Mutations in a minibinder against RsfS

The target is the bacterial ribosomal silencing factor RsfS: MKKKISLKAAISKKAMNISLLDLRGFSNFTDYFLIMSGSSDRHTQAIAQEILTKMKEHGYSPIGIEGFNQGHWILLDYGDLVIHIFFEPIRAYYDLEGLWIEVPRIDWQKLYSLKGED

The starting minibinder is: HVTEKLREKRIEWLRRAMYGFLGDPGESYRAVYITYGLPREIAVKVMIEAAEEYAEDNGLSEEELEEAIREIREAAQ

Backbone model:
């Protein structure tokens, strides 16, 4: 539910390079990382704001929000889902996908195209 | 065992991330702190060690290192 809502919001704001990592069995911290890029600090902020708005409409509030004001690395913590929105050069710097290279990737395009969630 | 190997990997990556962060700070020590999902005491220790290594390698003043350590501790609160 959270994954679909956040994906639809992100795509509506043209988020780039979307990756969904399944951390279950590899981390007690969270279940999923949803990672994406924006082309500028304003773009990352627009993506993050749309996610926050759409998630709130469905009754979800974040546990934490980090980095929104600068827009270089925005982290939205929803507990079982952590969303990372990077300005693209900053994403390459931290390389979270390299850290988690052995975890399964979820086909987010399949989740995005599913109907019937609301 | 497997969980321990994963924890060691996250420690290594947090160390690298914190070191790199100090060379070109993003915005949030807290984002670095929470991303790697380590227990507070382990994460703080690793981040301080990285800051000390960075300071030694790059010639940070004692005041600059103390500021980074304060930021790390505040991020972990």
């Amino acid at each position: 539910m959270k994954k679909k809502i956040s994906l639809k919001a992100a795509i509506s704001k043209k988020a780039m390079n979307i990756s969904l990592l399944d951390l279950r069995g590899f981390s007690n911290f969270t279940d999923y990382f949803l990672i994406m890029s924006g082309s500028s600090d304003r773009h990352t902020q627009a993506i993050a704001q749309e996610i926050l708005t759409k998630m709130k409409e469905h009754g979800y509030s974040p546990i934490g929000i980090e980095g929104f004001n600068q827009g270089h690395w925005i982290l939205l913590d929803y507990g079982d889902l952590v969303i990372h929105i990077f300005f693209e050069p900053i994403r390459a710097y931290y390389d979270l996908e390299g850290l988690w290279i052995e975890v399964p990737r979820i086909d987010w395009q399949k989740l995005y195209s599913l109907k019937g969630e609301d | 065992h497997v969980t321990e190997k994963l924890r060691e990997k996250r420690i290594e990556w947090l160390r690298r991330a914190m070191y790199g962060f100090l060379g070109d700070p993003g915005e949030s020590y807290r984002a670095v702190y929470i991303t790697y999902g380590l227990p507070r005491e382990i994460a703080v220790k690793v981040m301080i060690e990285a800051a000390e290594e960075y300071a030694e390698d790059n010639g940070l003043s004692e005041e600059e290192l103390e500021e980074a350590i304060r930021e790390i501790r505040e991020a972990a609160q």

Everything said here about binding is deduced from computed structures, with nothing measured by experiment.

What happens when the binder changes leucine 6 to phenylalanine, alanine 31 to threonine and isoleucine 34 to glutamate? Predicted binding is reduced, so the starting design remains the parent. In its second helix, Ala31 rests on target Trp73 and Ile34 on target Leu75, while Leu6 in the first helix has no steady partner. The variant cannot be placed reliably on the target. A charge beside a leucine is a plausible liability, but the three mutations cannot be judged separately.

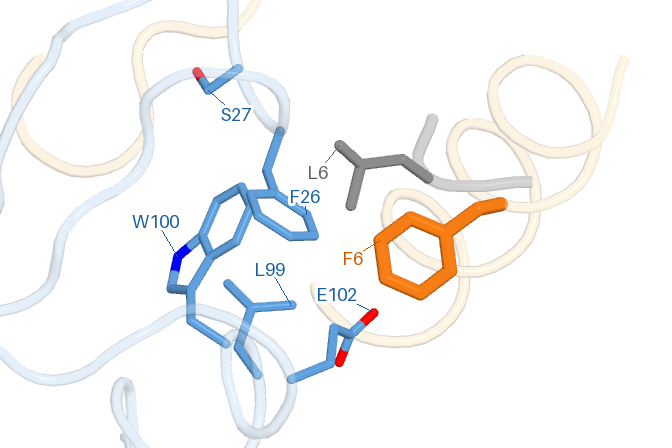
Leucine 6 to phenylalanine is overlaid on the parent's pose near target Phe26, Leu99 and Trp100, with the old side chain gray, the new one orange and target residues blue. Each close-up shows one of several predicted models, with close polar atoms joined by dashes; only those that persist from model to model count as bonds in the text.

How does changing arginine 10 to glutamine, in the first helix, affect the binder? It is predicted to improve binding greatly, and this variant becomes the parent. Arg10 lies against target Trp100, whereas Gln10 lies against target Leu99. The binder's loop also gains hydrogen bonds, from Pro25 to target Gln70 and from Glu27 to target Asn69 and Gln70. A shorter, neutral side chain may suit this nonpolar patch and let the binder settle differently.

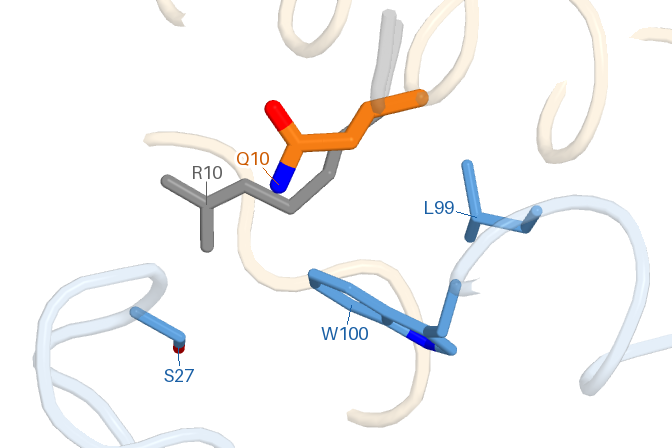
Arginine 10 to glutamine is shown with target Ser27, Leu99 and Trp100.

What follows from changing glutamate 27 to isoleucine in the binder's loop? The mutation is predicted to impair binding. Glu27 hydrogen bonds with target Asn69 and Gln70, while Ile27 lies on target Glu66 and Trp73 instead. Binder Ala31 and Val32 lose their packing on that tryptophan, although other contacts form. In this parent, the new packing apparently fails to repay the lost interactions.

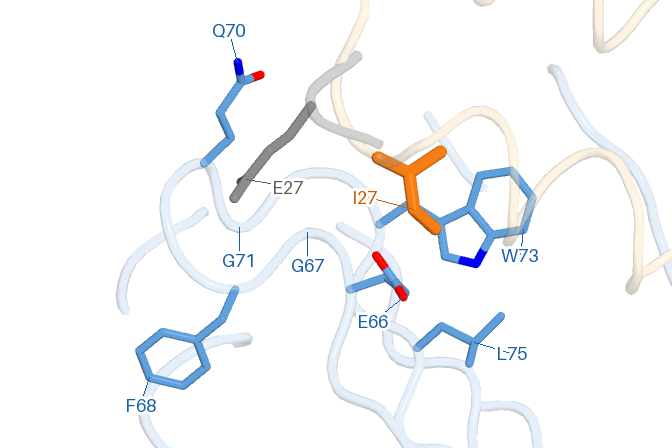
Glutamate 27 to isoleucine appears among target Glu66, Gly67, Gln70 and Trp73.

What is the effect of glycine 20 to valine in the first helix? Predicted binding is reduced. The backbone of Gly20 hydrogen bonds to target Tyr93, whereas Val20 presses against target Tyr93 and Tyr94. Binder Arg16 loses its own backbone bond to Tyr93, and binder Gln10 leaves target Leu99. The branched side chain may hold the helix away from a surface that glycine can approach closely.

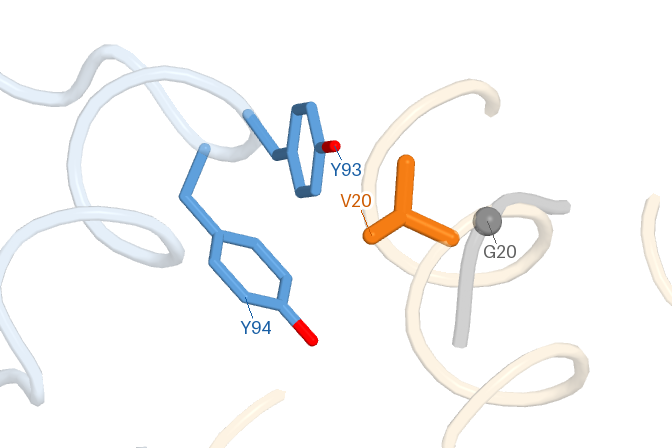
Glycine 20 to valine is drawn beside target Tyr93 and Tyr94.

One position along the helix, how does phenylalanine 21 to alanine fare? Predicted binding is improved, and Ala21 joins Gln10 in the parent. Both side chains only graze target Tyr94, so direct contact does not explain the gain. Elsewhere, binder Arg16 gains packing on target Tyr93 and binder Asp24 gains hydrogen bonds to target Gln70, while binder Lys9 and Glu27 give up some contacts. Removing the ring may let the helix end and loop sit more comfortably.

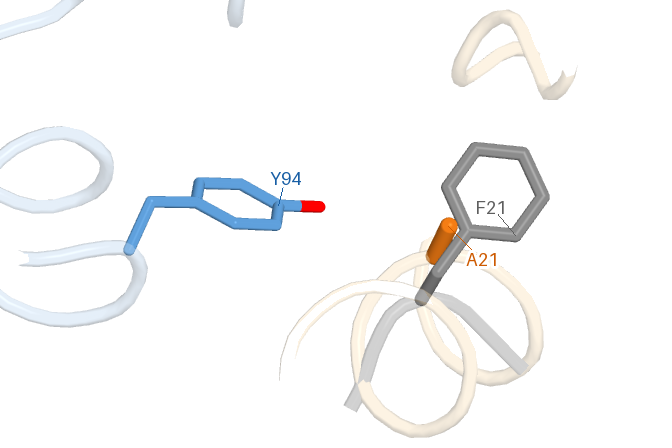
Phenylalanine 21 to alanine is shown next to target Tyr94.

What does alanine 17 to histidine do in the same helix? It is predicted to impair binding severely. The methyl group of Ala17 sits against target Tyr94, and with histidine there the complex has no dependable predicted arrangement. A likely reading is that this spot has too little room for a larger, polar ring.

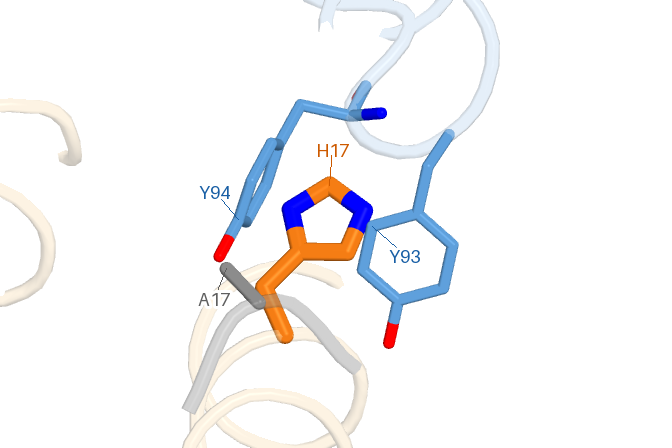
Alanine 17 to histidine is shown with target Tyr93 and Tyr94.

Suppose a variant combines proline 25 to leucine and glutamate 27 to serine in the loop with threonine 35 to tyrosine in the second helix: what results? Predicted binding falls steeply. Leu25 trades proline's backbone bond to target Gln70 for one to target His72 and reaches target Ile90, Tyr93 and Tyr94. Ser27 stays on target Trp73 and adds a hydrogen bond to Tyr94. Thr35 nestles among target Phe33, Trp73, His84 and Leu96, but Tyr35 meets target Phe29, Leu75, Asp77 and Val82 instead. The ring may be too large for the original site, though the loop mutations could also be responsible.

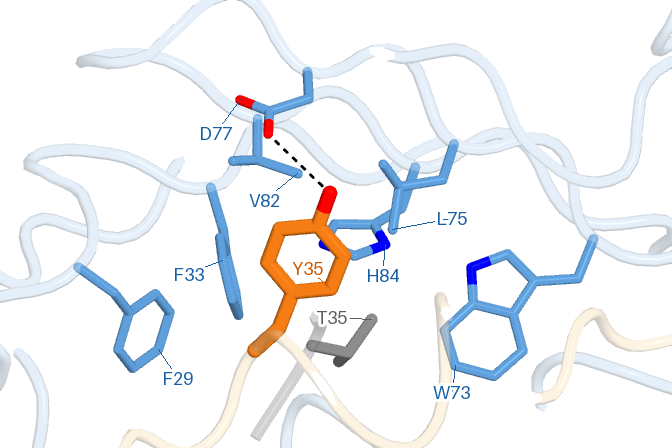
Threonine 35 to tyrosine is seen among target Phe29, Phe33, Trp73, Leu75, Asp77, Val82 and His84.

How does the binder respond to glycine 26 to tryptophan in its loop? Predicted binding is greatly reduced. Gly26 only brushes target Gln70. Trp26 lies against it, but binder Asp24 and Pro25 lose their hydrogen bonds to that glutamine. Glycine allows backbone shapes that other residues resist, so tryptophan may distort the loop as well as crowd it.

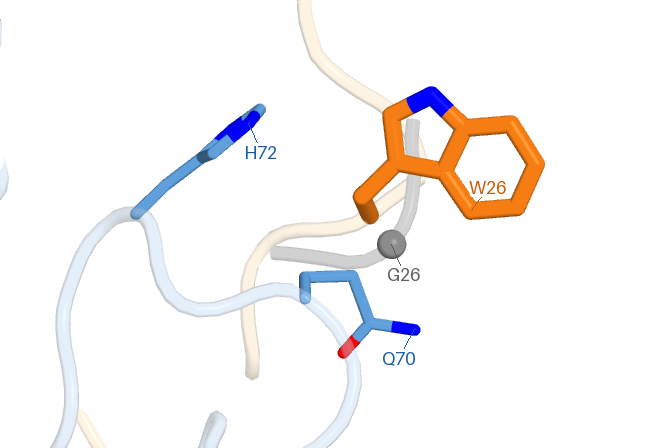
Glycine 26 to tryptophan is drawn near target Gln70 and His72.

What about serine 28 to alanine, also in the loop? This mutation is predicted to impair binding strongly. Ser28 touches target Glu66 and hydrogen bonds to it, while Ala28 makes no lasting contact. Binder Asp24 also loses its bonds to target Gln70, and binder Glu27 comes off target Trp73. A hydroxyl is a good partner for a carboxylate, and this one probably helps anchor the loop.

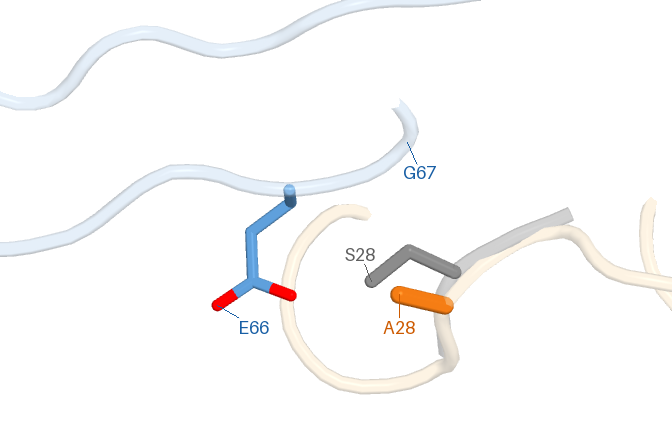
Serine 28 to alanine appears with target Glu66 and Gly67.

What comes of combining histidine 1 to proline, glutamate 27 to isoleucine and threonine 35 to alanine? Together they are predicted to improve binding, and all three pass into the parent. At the binder's tip, Pro1 skims target Gly25 and Phe26 where His1 has no steady contact, and binder Val2 now rests on Phe26. Ile27 keeps glutamate's contact with target Trp73 and adds target Tyr94, two rings suited to a nonpolar neighbor. Ala35 gives up target Phe33 and His84, keeps Trp73 and Leu96, and bonds through its backbone to target Trp100. Since Ile27 alone is unfavorable in an earlier parent, its value may depend on its surroundings, and no single mutation can take the credit.

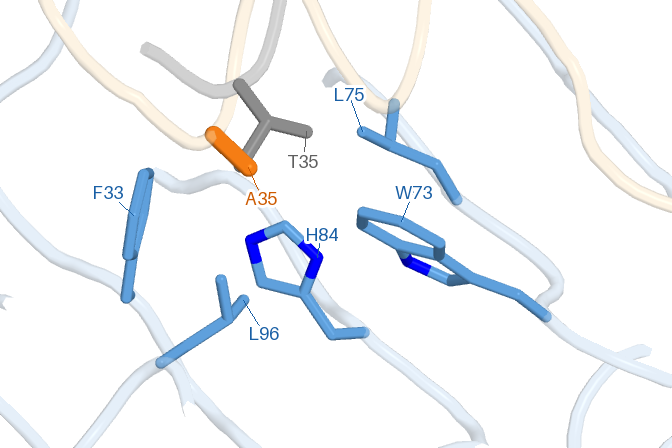
Threonine 35 to alanine is shown among target Phe33, Trp73, Leu75, His84 and Leu96.

How does a variant with arginine 16 to tyrosine, aspartate 24 to tyrosine and isoleucine 27 to lysine compare? Its predicted binding is much reduced. Tyr16 preserves the first helix's backbone bond to target Tyr93. In the loop, Tyr24 engages target His72 and Ile90, which Asp24 hardly reaches. However, Lys27 loses isoleucine's hold on target Trp73 and Tyr94, and binder Ser28 loses packing on target Glu66. These losses may outweigh the gains, although no mutation is tested alone.

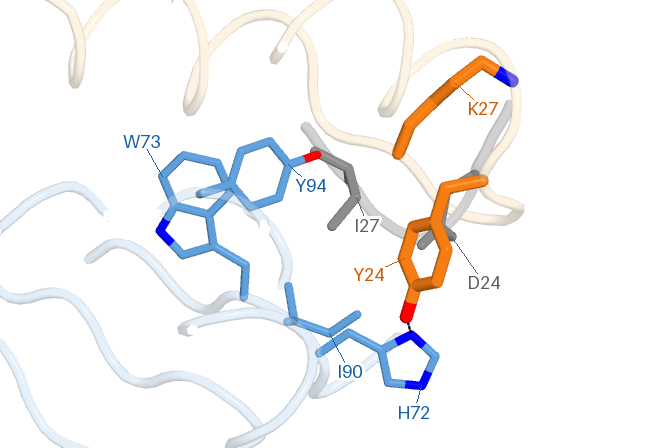
Aspartate 24 to tyrosine and isoleucine 27 to lysine are drawn with target His72, Trp73, Ile90 and Tyr94.

What if the binder changes alanine 17 to tyrosine, alanine 21 to leucine and glycine 37 to isoleucine? Predicted binding drops sharply, with no trustworthy placement from which to read new contacts. In the parent, Ala17 sits on target Tyr94, Ala21 grazes it, and Gly37, just past the second helix, lightly touches target Phe29 and Trp100. All three mutations add bulk. Crowding at position 17 would agree with the histidine variant, but the other two may contribute.

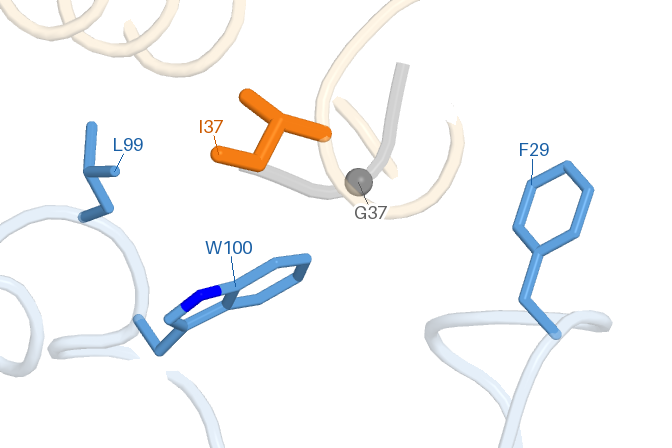
Glycine 37 to isoleucine is shown near target Phe29, Leu99 and Trp100.

How do glycine 20 to valine, alanine 35 to tryptophan and tyrosine 36 to lysine fare together? They are predicted to impair binding heavily. Val20 again presses on target Tyr93 and Tyr94, which glycine here only skims. Trp35 leaves alanine's site at target Trp73 and Leu96 for a surface including target Phe29, Leu75 and Asp77, much as Tyr35 does. Binder Tyr36 covers target Leu96 and Leu99 and hydrogen bonds to the backbone of target Tyr94, whereas Lys36 makes only glancing contacts. Excess bulk and the lost ring are both plausible causes.

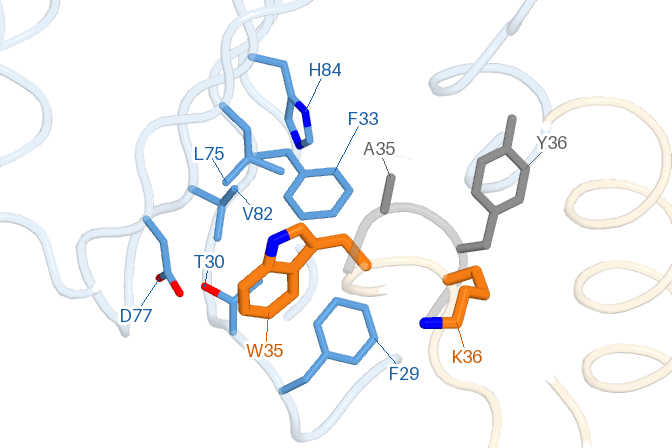
Alanine 35 to tryptophan and tyrosine 36 to lysine appear with target Phe29, Phe33, Leu75, Asp77 and Val82.

Back in the first helix, what does glutamine 10 to tryptophan do? Predicted binding is reduced. In this parent Gln10 scarcely meets target Leu99 and Trp100, while Trp10 lies against both, so the contacts do not explain the loss. Arginine and tryptophan both rest on Trp100 and both trail glutamine, which suggests that a large side chain is unwelcome here.

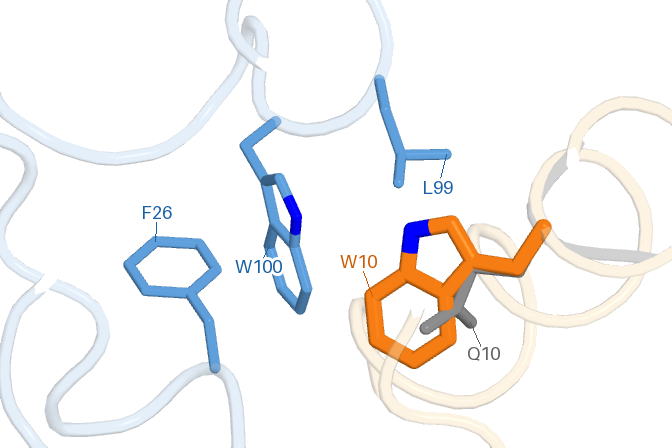
Glutamine 10 to tryptophan is drawn beside target Phe26, Leu99 and Trp100.

What results from alanine 21 to glutamine, serine 28 to glutamate and tyrosine 33 to phenylalanine? The combination is predicted to impair binding greatly. Gln21, like alanine, only brushes target Tyr94. Glu28 stays against target Glu66 but lacks serine's hydrogen bond, and Phe33 in the second helix loses tyrosine's contact with target Phe29. The missing bond echoes the Ala28 variant, and two adjacent negative charges may add to the cost, though the effect of Glu28 is not isolated.

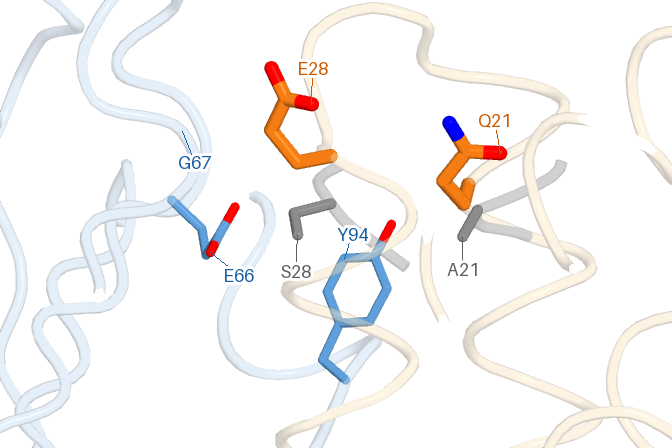
Serine 28 to glutamate and alanine 21 to glutamine are shown with target Glu66, Gly67 and Tyr94.

What happens with alanine 31 to serine in the second helix? Predicted binding is essentially unchanged, and the parent keeps alanine. Both residues rest on target Trp73 and Leu75. Serine seems small enough to fit, while its hydroxyl brings no evident benefit.

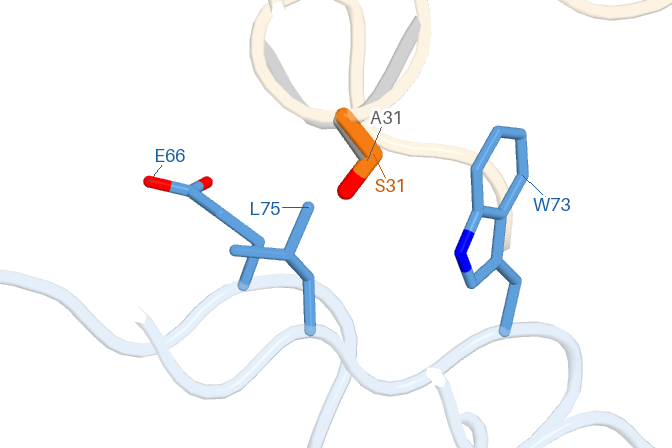
Alanine 31 to serine is seen with target Glu66, Trp73 and Leu75.

The best design overall carries histidine 1 to proline, arginine 10 to glutamine, phenylalanine 21 to alanine, glutamate 27 to isoleucine and threonine 35 to alanine. Its interface is modelled with confidence, and its predicted binding is greatly improved over the start. Its sequence is: PVTEKLREKQIEWLRRAMYGALGDPGISYRAVYIAYGLPREIAVKVMIEAAEEYAEDNGLSEEELEEAIREIREAAQ

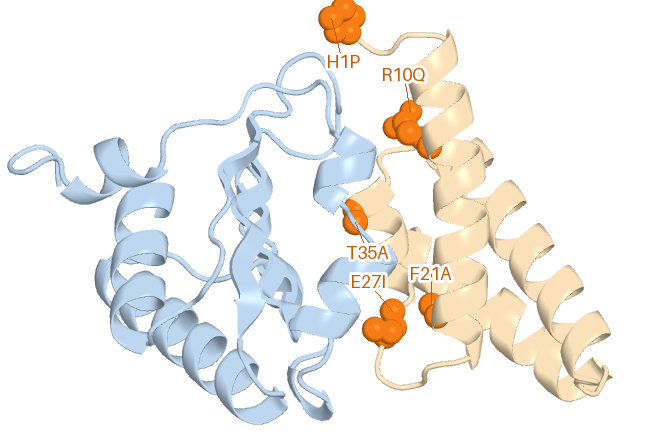
The whole final complex has the target in pale blue and the binder in pale orange, with side chains that differ from the start as orange spheres.

The predictions favor a binder that fits closely over the largely nonpolar surface formed by target Trp73, Leu75, Tyr94, Leu96 and Leu99. Binder Trp13 and Ala17 carry this packing in the first helix, with Lys9 and Arg16 adding hydrogen bonds. Ala31, Val32, Ile34, Ala35 and Tyr36 carry it in the second. In the binder's loop, serine is favored at 28 as a hydrogen bond partner for target Glu66, and isoleucine at 27 appears suitable when it can reach both target Trp73 and Tyr94.

Modest size is preferred at many binder positions: glutamine at 10, alanine at 17 and 21, glycine at 20 and 26, alanine or serine at 31, and probably a small residue at 35. The predictions disfavor bulk at these sites even when it adds contacts. On the less certain evidence of combined mutations, they also disfavor lysine at 27 or 36 and glutamate at 28 or 34.